# Reshaping a minibinder for a DUF302 domain-containing protein

The target was a bacterial DUF302 domain-containing protein.

Target sequence: MQQLDYTVETKNNFEDTVISIEAKAQEKGFRVLAVHDVKATLESKGFNRDPLTIIEICNAKYASEVLAKDIKLALMLPCPICVYVEDNKTFISAMRPAAIPDFFPEADIKTIADEVDKIVVSILDEIK

Starting binder sequence: SLSPAEQRRALDEAAEGSVRFVRQIKDLFKGLGAPESFSRFADETVAQVQDLARRGSTVAAVEAVMKPFRRRARAWLRSQ

Co-folded model of the target and the binder:
Amino acid sequence: MQQLDYTVETKNNFEDTVISIEAKAQEKGFRVLAVHDVKATLESKGFNRDPLTIIEICNAKYASEVLAKDIKLALMLPCPICVYVEDNKTFISAMRPAAIPDFFPEADIKTIADEVDKIVVSILDEIK
Amino acid sequence: SLSPAEQRRALDEAAEGSVRFVRQIKDLFKGLGAPESFSRFADETVAQVQDLARRGSTVAAVEAVMKPFRRRARAWLRSQ
């Protein structure tokens, strides 16, 4: 059974961790499409929370390949990486691309998903 | 409310973590083609943080040095 997420604690503080993920993703051939400061957004609406940032990364080649197999795979793109603070500790959590084929068994995407999964895991492991 | 010894440990931890981070970012950015001026800025940032730790300054002072570094790093990454 494939775990939905890969989550690690990092020694780096929250803001440094976000910068490091953006840099490491680019080093590994992924573009950062968006960075969502969820705490700032929620606070602007009167809701309090600890820091949470969502980083959306994408590689156009892999995206094009999976979308050619099944357009509904757009629901799983771009790949989200979350950085958050819990109990004064900083965590990085990514959805595992290797979990996606279980939801699209006819799309023949396992090889592509496993390649992207290795890259995503390496981003987190090399930063933590 | 922190004791002097606790304040010193907090300062040393913050400085060591900041130096490690700046050096990692310097190396990553060099590989991504960042200009040599960014590498010099990273070196200056490390020197300032280490000087603050040696002088027994504060975590807040280290953060004040780190804020411009983070701002410049983010700006460059997002221009790519």

Every structure and every change in binding here was predicted by computer rather than measured.

## M66→Y

We began on the binder's third helix with M66→Y, where the methionine only grazed the target's D16. The bottom line on this swap was poorer predicted binding, so the starting design remained our baseline.

The tyrosine rested against D16 and hydrogen-bonded to it, and binder F29 picked up target A23. Those added contacts did not explain the loss.

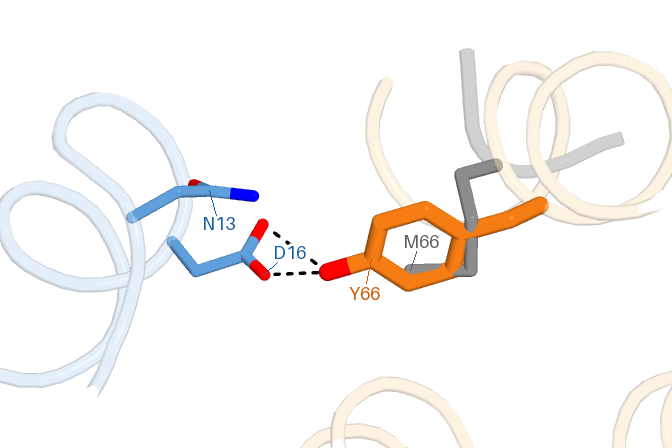
Binder swap M66→Y beside target N13 and D16, with the old side chain in gray, the new one in orange and target residues in blue. The close-ups each come from a single predicted structure, whose polar contacts are dashed; only those that persist from model to model count as bonds in the text.

## I25→P

Over on the first helix, I25→P replaced an isoleucine that brushed the target's I19, S20 and A23. The prediction was that this variant, if tested, should come out behind the baseline.

The proline made no lasting contact, although binder L28 gained target A23 and K24. Proline lacks the backbone hydrogen that a helix uses for bonding, so it may have distorted this one.

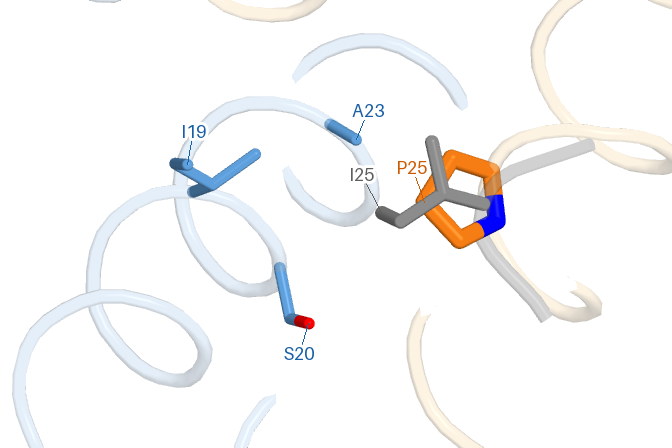
Binder swap I25→P beside target I19, S20 and A23.

## E63→N and R70→V

This variant paired E63→N with R70→V on the third helix. E63 just reached the target's N13, while R70 lay against target E15 and I19 and formed salt bridges with E15 and D16. The variant's predicted affinity sank far below the baseline.

It could not be placed reliably on the target. Losing the arginine's salt bridges was a plausible cause, though the effects of the two swaps could not be separated.

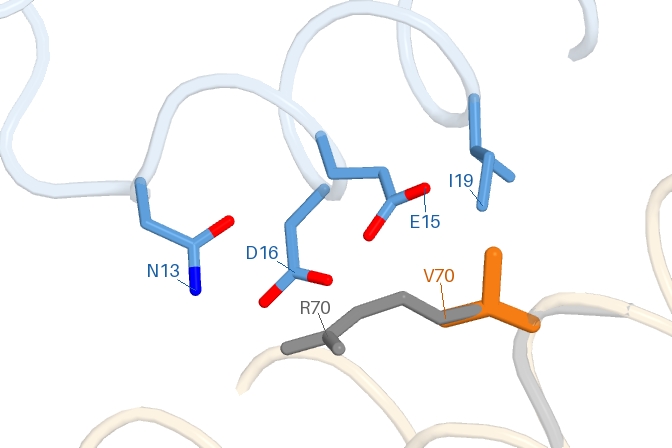
Binder swap R70→V, overlaid on the baseline's pose, with target N13, E15, D16 and I19.

## Q24→S

Next, Q24→S shortened a first-helix glutamine that skimmed the target's N12. With this swap, the modelled complex seemed more tightly bound, and the variant became our baseline.

The serine itself had no stable partner on the target, but binder L28 and F29 both settled against target A23. Perhaps the smaller side chain let the helix sit more snugly.

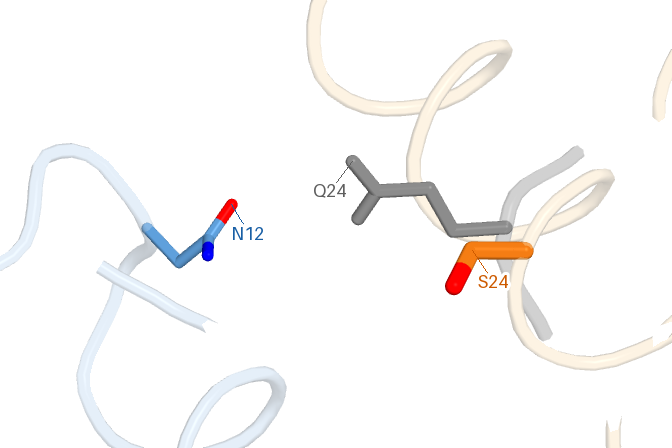
Binder swap Q24→S beside target N12.

## R70→A and Q80→Y

Then came R70→A with Q80→Y. In this baseline, R70 leaned on the target's E15 and I19 and made a salt bridge to D16, while Q80, in the binder's tail, grazed target Q26. The variant's computed binding underperformed the baseline by a wide margin.

No dependable bound arrangement emerged. Alanine offers neither the reach nor the charge of arginine, which probably mattered, but the tyrosine could have contributed too.

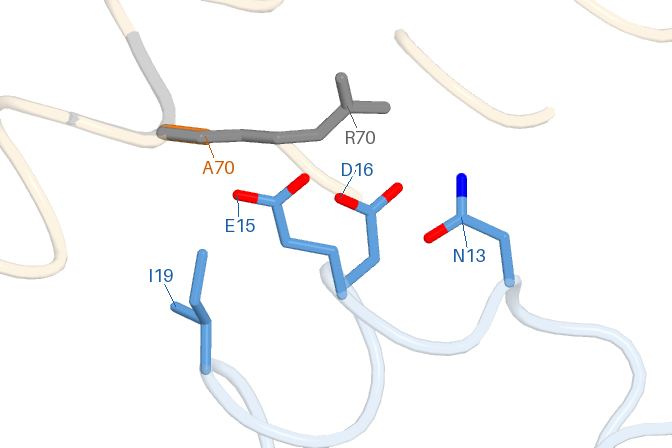
Binder swap R70→A, overlaid on the baseline's pose, with target N13, E15, D16 and I19.

## R20→D

On the first helix, R20→D reversed the charge of a residue in glancing contact with the target's K11. With the aspartate in place, the target was predicted to be engaged far worse than by the baseline.

The binder's position became uncertain, which so faint an original contact hardly explained. One possibility was repulsion between the new negative charge and the target's acidic E15 and D16.

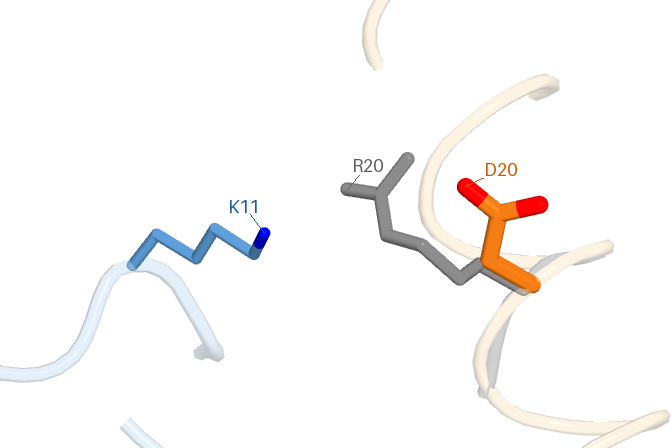
Binder swap R20→D, overlaid on the baseline's pose, with target K11.

## F21→N

One position along, F21→N put a small polar side chain where an aromatic ring had rested on the target's D16 and I19. The bottom line was essentially unchanged predicted binding, and the baseline kept F21.

The asparagine sat against target N12 and D16 and hydrogen-bonded to D16. Elsewhere, binder F29 met target I19, binder L32 met target A23, and binder R70 hydrogen-bonded to target N13, while binder L28 let go of target E27. The new contacts may have roughly repaid the lost packing.

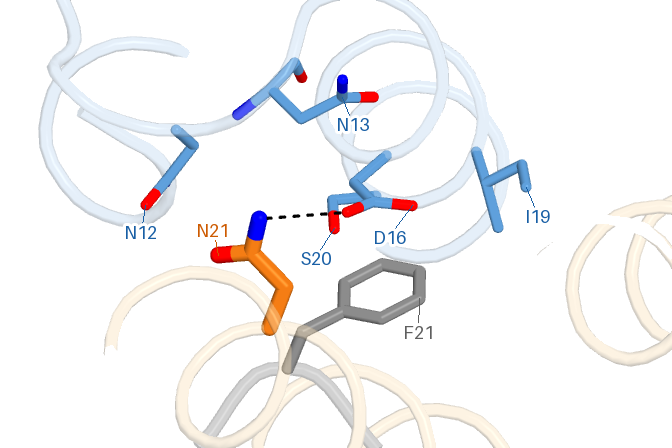
Binder swap F21→N among target N12, N13, D16, I19 and S20.

## R78→M

Near the end of the third helix, R78→M replaced an arginine that formed a salt bridge with the target's E22 and touched its V35. If tested, this variant was expected to finish behind the baseline.

The methionine scarcely reached E22. Binder R74 took up a salt bridge with that glutamate, while binder L77 lost contact with it. A neutral side chain apparently could not stand in for the positive charge, even with a neighbor's help.

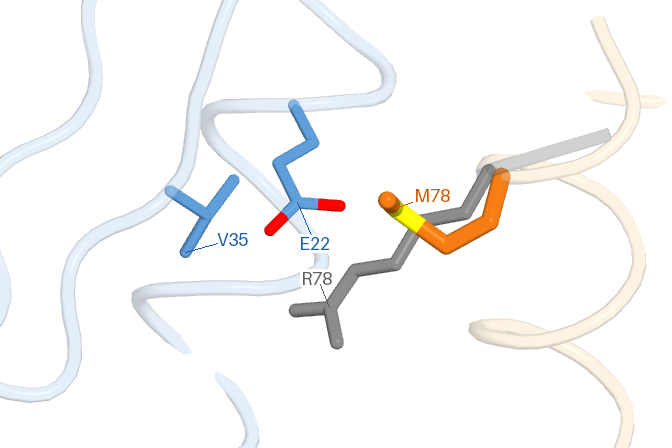
Binder swap R78→M beside target E22 and V35.

## L28→I

Back on the first helix, L28→I changed a leucine that lay against the target's A23 and E27. The variant's predicted affinity rose above the baseline, so I28 was carried forward alongside S24.

The isoleucine kept the same partners, and binder F29 eased away from target A23, so the contacts offered no clear explanation. Isoleucine branches closer to the backbone and may simply have fitted this surface better.

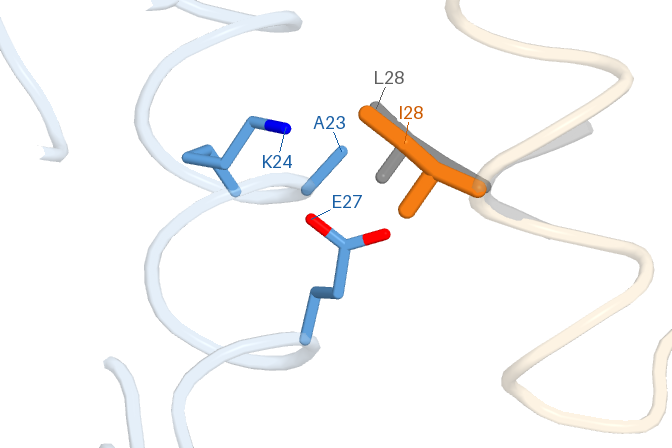
Binder swap L28→I beside target A23, K24 and E27.

## K67→Q

The swap K67→Q replaced a third-helix lysine that had no persistent contact with the target. With it, the modelled complex seemed about as tightly bound, and the baseline stayed as it was.

The glutamine did form a hydrogen bond to target E15. That gain may have been offset by giving up a positive charge near an acidic patch.

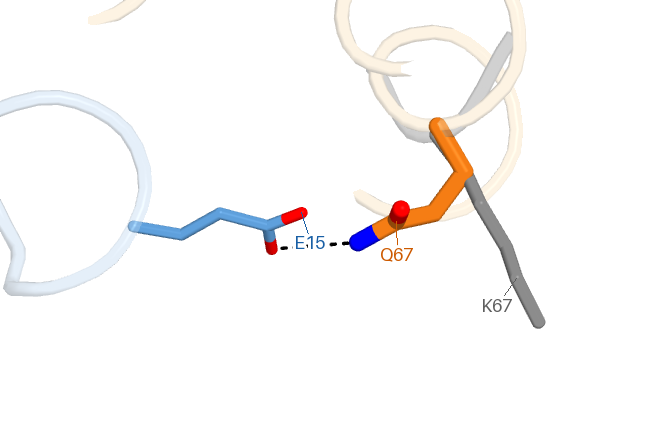
Binder swap K67→Q beside target E15.

## R70→A

Here R70→A came alone, removing the arginine that lay across the target's E15 and I19 and paired its charge with E15 and D16. In the prediction, this variant's binding greatly underperformed the baseline.

There was no trustworthy placement from which to read new contacts. This time the loss belonged to position 70 alone, suggesting that the arginine anchored the binder through its charged tip and long stem.

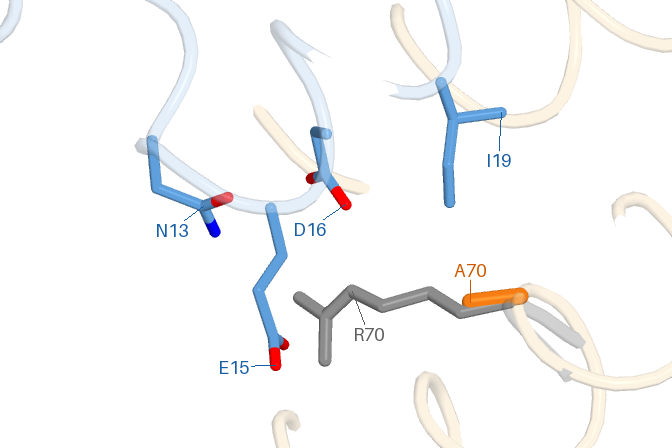
Binder swap R70→A, overlaid on the baseline's pose, with target N13, E15, D16 and I19.

## R70→S and L77→F

This variant combined R70→S with L77→F. R70 had held the target's E15, D16 and I19, while L77, farther along the third helix, nestled against target E22 and A23 and made a backbone hydrogen bond to Q26. With both swaps in place, the target was engaged far worse in the model.

The complex had no convincing geometry. Given the result for alanine, losing R70 was probably enough, and the phenylalanine's share could not be judged.

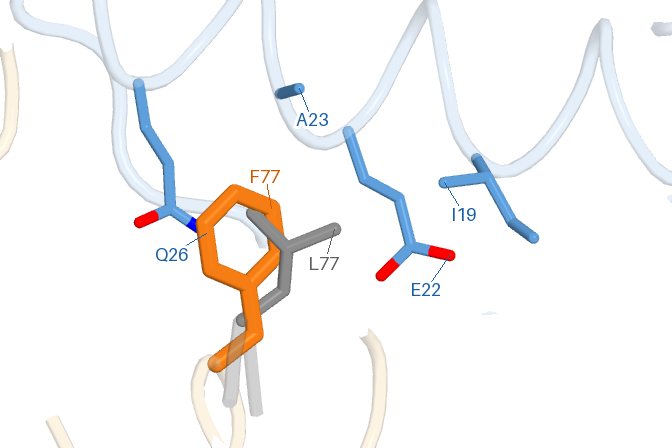
Binder swap L77→F, overlaid on the baseline's pose, with target I19, E22, A23 and Q26.

## L32→F

On the first helix, L32→F enlarged a leucine that rested on the target's Q26. The bottom line here was weaker predicted binding.

The ring kept Q26 and added target E27, so lost contact was not the explanation. A flat, bulky group may have suited this polar spot less well than leucine did.

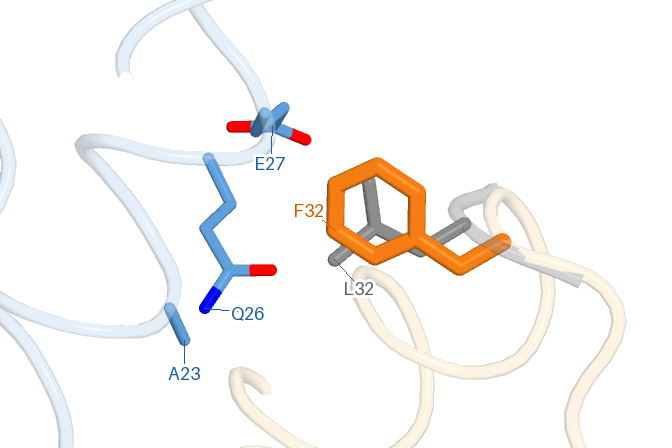
Binder swap L32→F beside target A23, Q26 and E27.

## I28→T and L77→F

Next, I28→T and L77→F changed both contacting helices. I28 had touched the target's A23 and E27, while L77 had touched target E22 and A23, with a backbone hydrogen bond to Q26. If tested, the variant was expected to come out far behind the baseline.

The threonine held on to A23 but lost E27. The phenylalanine pressed against E22, A23 and Q26 without the hydrogen bond. Thinner packing at binder position 28, crowding at 77, or both could have been responsible.

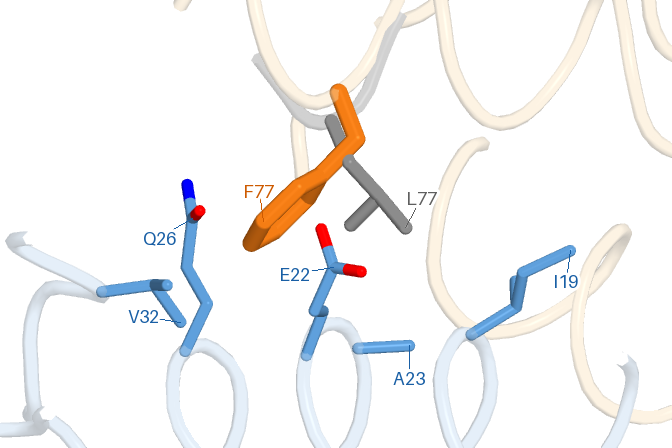
Binder swap L77→F among target I19, E22, A23, Q26 and V32.

## F29→A and K67→Q

Then F29→A arrived together with K67→Q. On the first helix, F29 only brushed the target's A23, and on the third, K67 had no regular target partner. The variant's computed affinity climbed above the baseline, and both swaps were carried forward.

The alanine made no lasting contact, and the glutamine again hydrogen-bonded to target E15. Binder I28 gained target K24, while binder L77 lost target E22. Since K67→Q alone had made little difference, trimming F29 may have let the first helix settle, either by itself or with the glutamine's help.

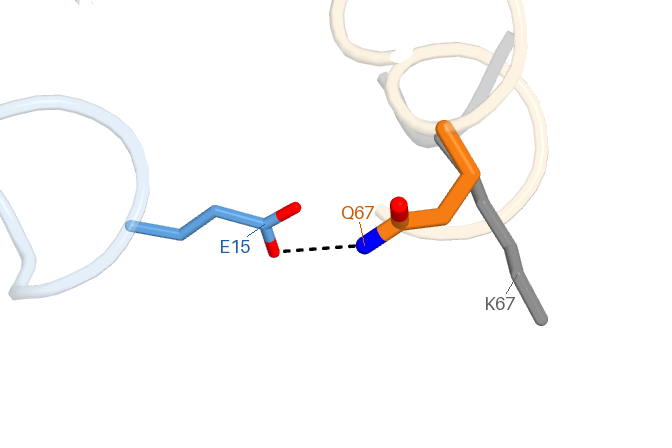
Binder swap K67→Q beside target E15.

## F21→L and R70→Q

This variant joined F21→L to R70→Q. F21 had covered the target's D16 and I19, and R70 had lain along target E15 and I19 with a salt bridge to D16. With these swaps, the predicted complex seemed much more loosely bound.

No reliable binding mode was found. Glutamine is fairly long but uncharged, so the missing salt bridge was a likely cause, although the leucine's effect was not isolated.

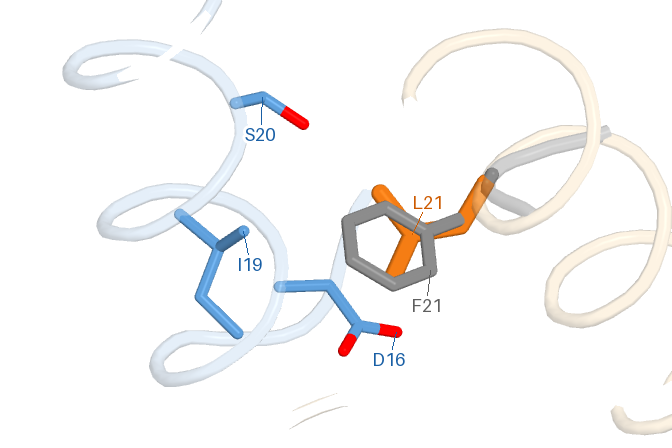
Binder swap F21→L, overlaid on the baseline's pose, with target D16, I19 and S20.

## L32→H

The swap L32→H put a polar ring in place of the first-helix leucine that sat on the target's Q26. The variant's modelled binding underperformed the baseline.

The histidine lay against target E27 instead, and binder L77 regained target E22. As with phenylalanine, a rigid ring may have matched this site less well than leucine's branched shape.

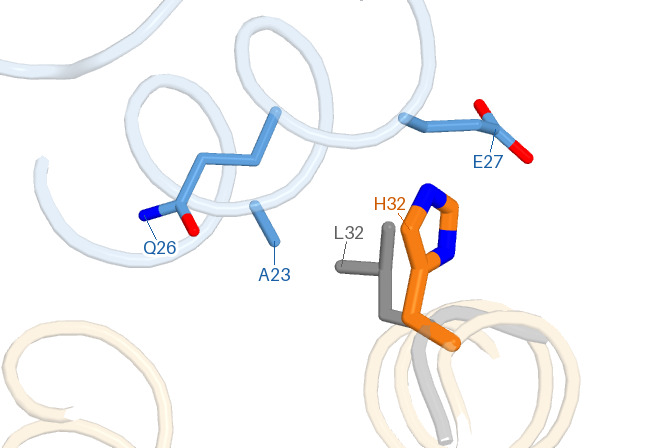
Binder swap L32→H beside target A23, Q26 and E27.

## Q24→S, L28→I, F29→A and K67→Q together

The best design carried these four swaps. It was predicted to bind far better than the starting design, and its interface was modelled with confidence.

Final binder sequence: SLSPAEQRRALDEAAEGSVRFVRSIKDIAKGLGAPESFSRFADETVAQVQDLARRGSTVAAVEAVMQPFRRRARAWLRSQ

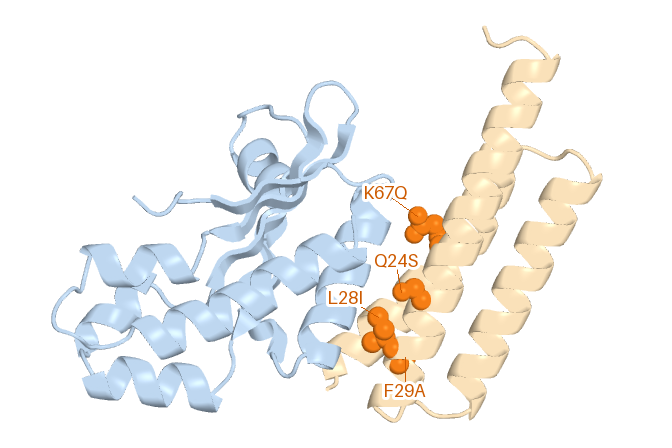
The whole final complex, with the target in pale blue, the binder in pale orange and the side chains that differ from the start as orange spheres.

So what did this target want from a binder? The predictions favored arginines along the third helix, facing the target's acidic residues: binder R70 paired with target D16, R74 with E15, and R78 with E22. The evidence was strongest for R70, while R74 was never swapped. On the same helix, Q67 offered a hydrogen bond to target E15, and L77 met target A23 and Q26.

On the first helix, the predictions favored branched hydrophobic side chains, with binder I25 on target I19, I28 on A23, K24 and E27, and L32 on Q26. Binder F21 covered target D16 and I19, though asparagine served about as well. Small residues were favored beside these contacts, with serine at 24 and, at least alongside Q67, alanine at 29.

Above all, the predictions argued against replacing the binder's R70 or putting aspartate at 20. They also disfavored proline at 25, rings at 32, tyrosine at 66, methionine at 78 and, strongly, the pairing of threonine at 28 with phenylalanine at 77. Extra contacts alone did not ensure better predicted binding, and the gains came from keeping the arginines while adjusting the fit around them.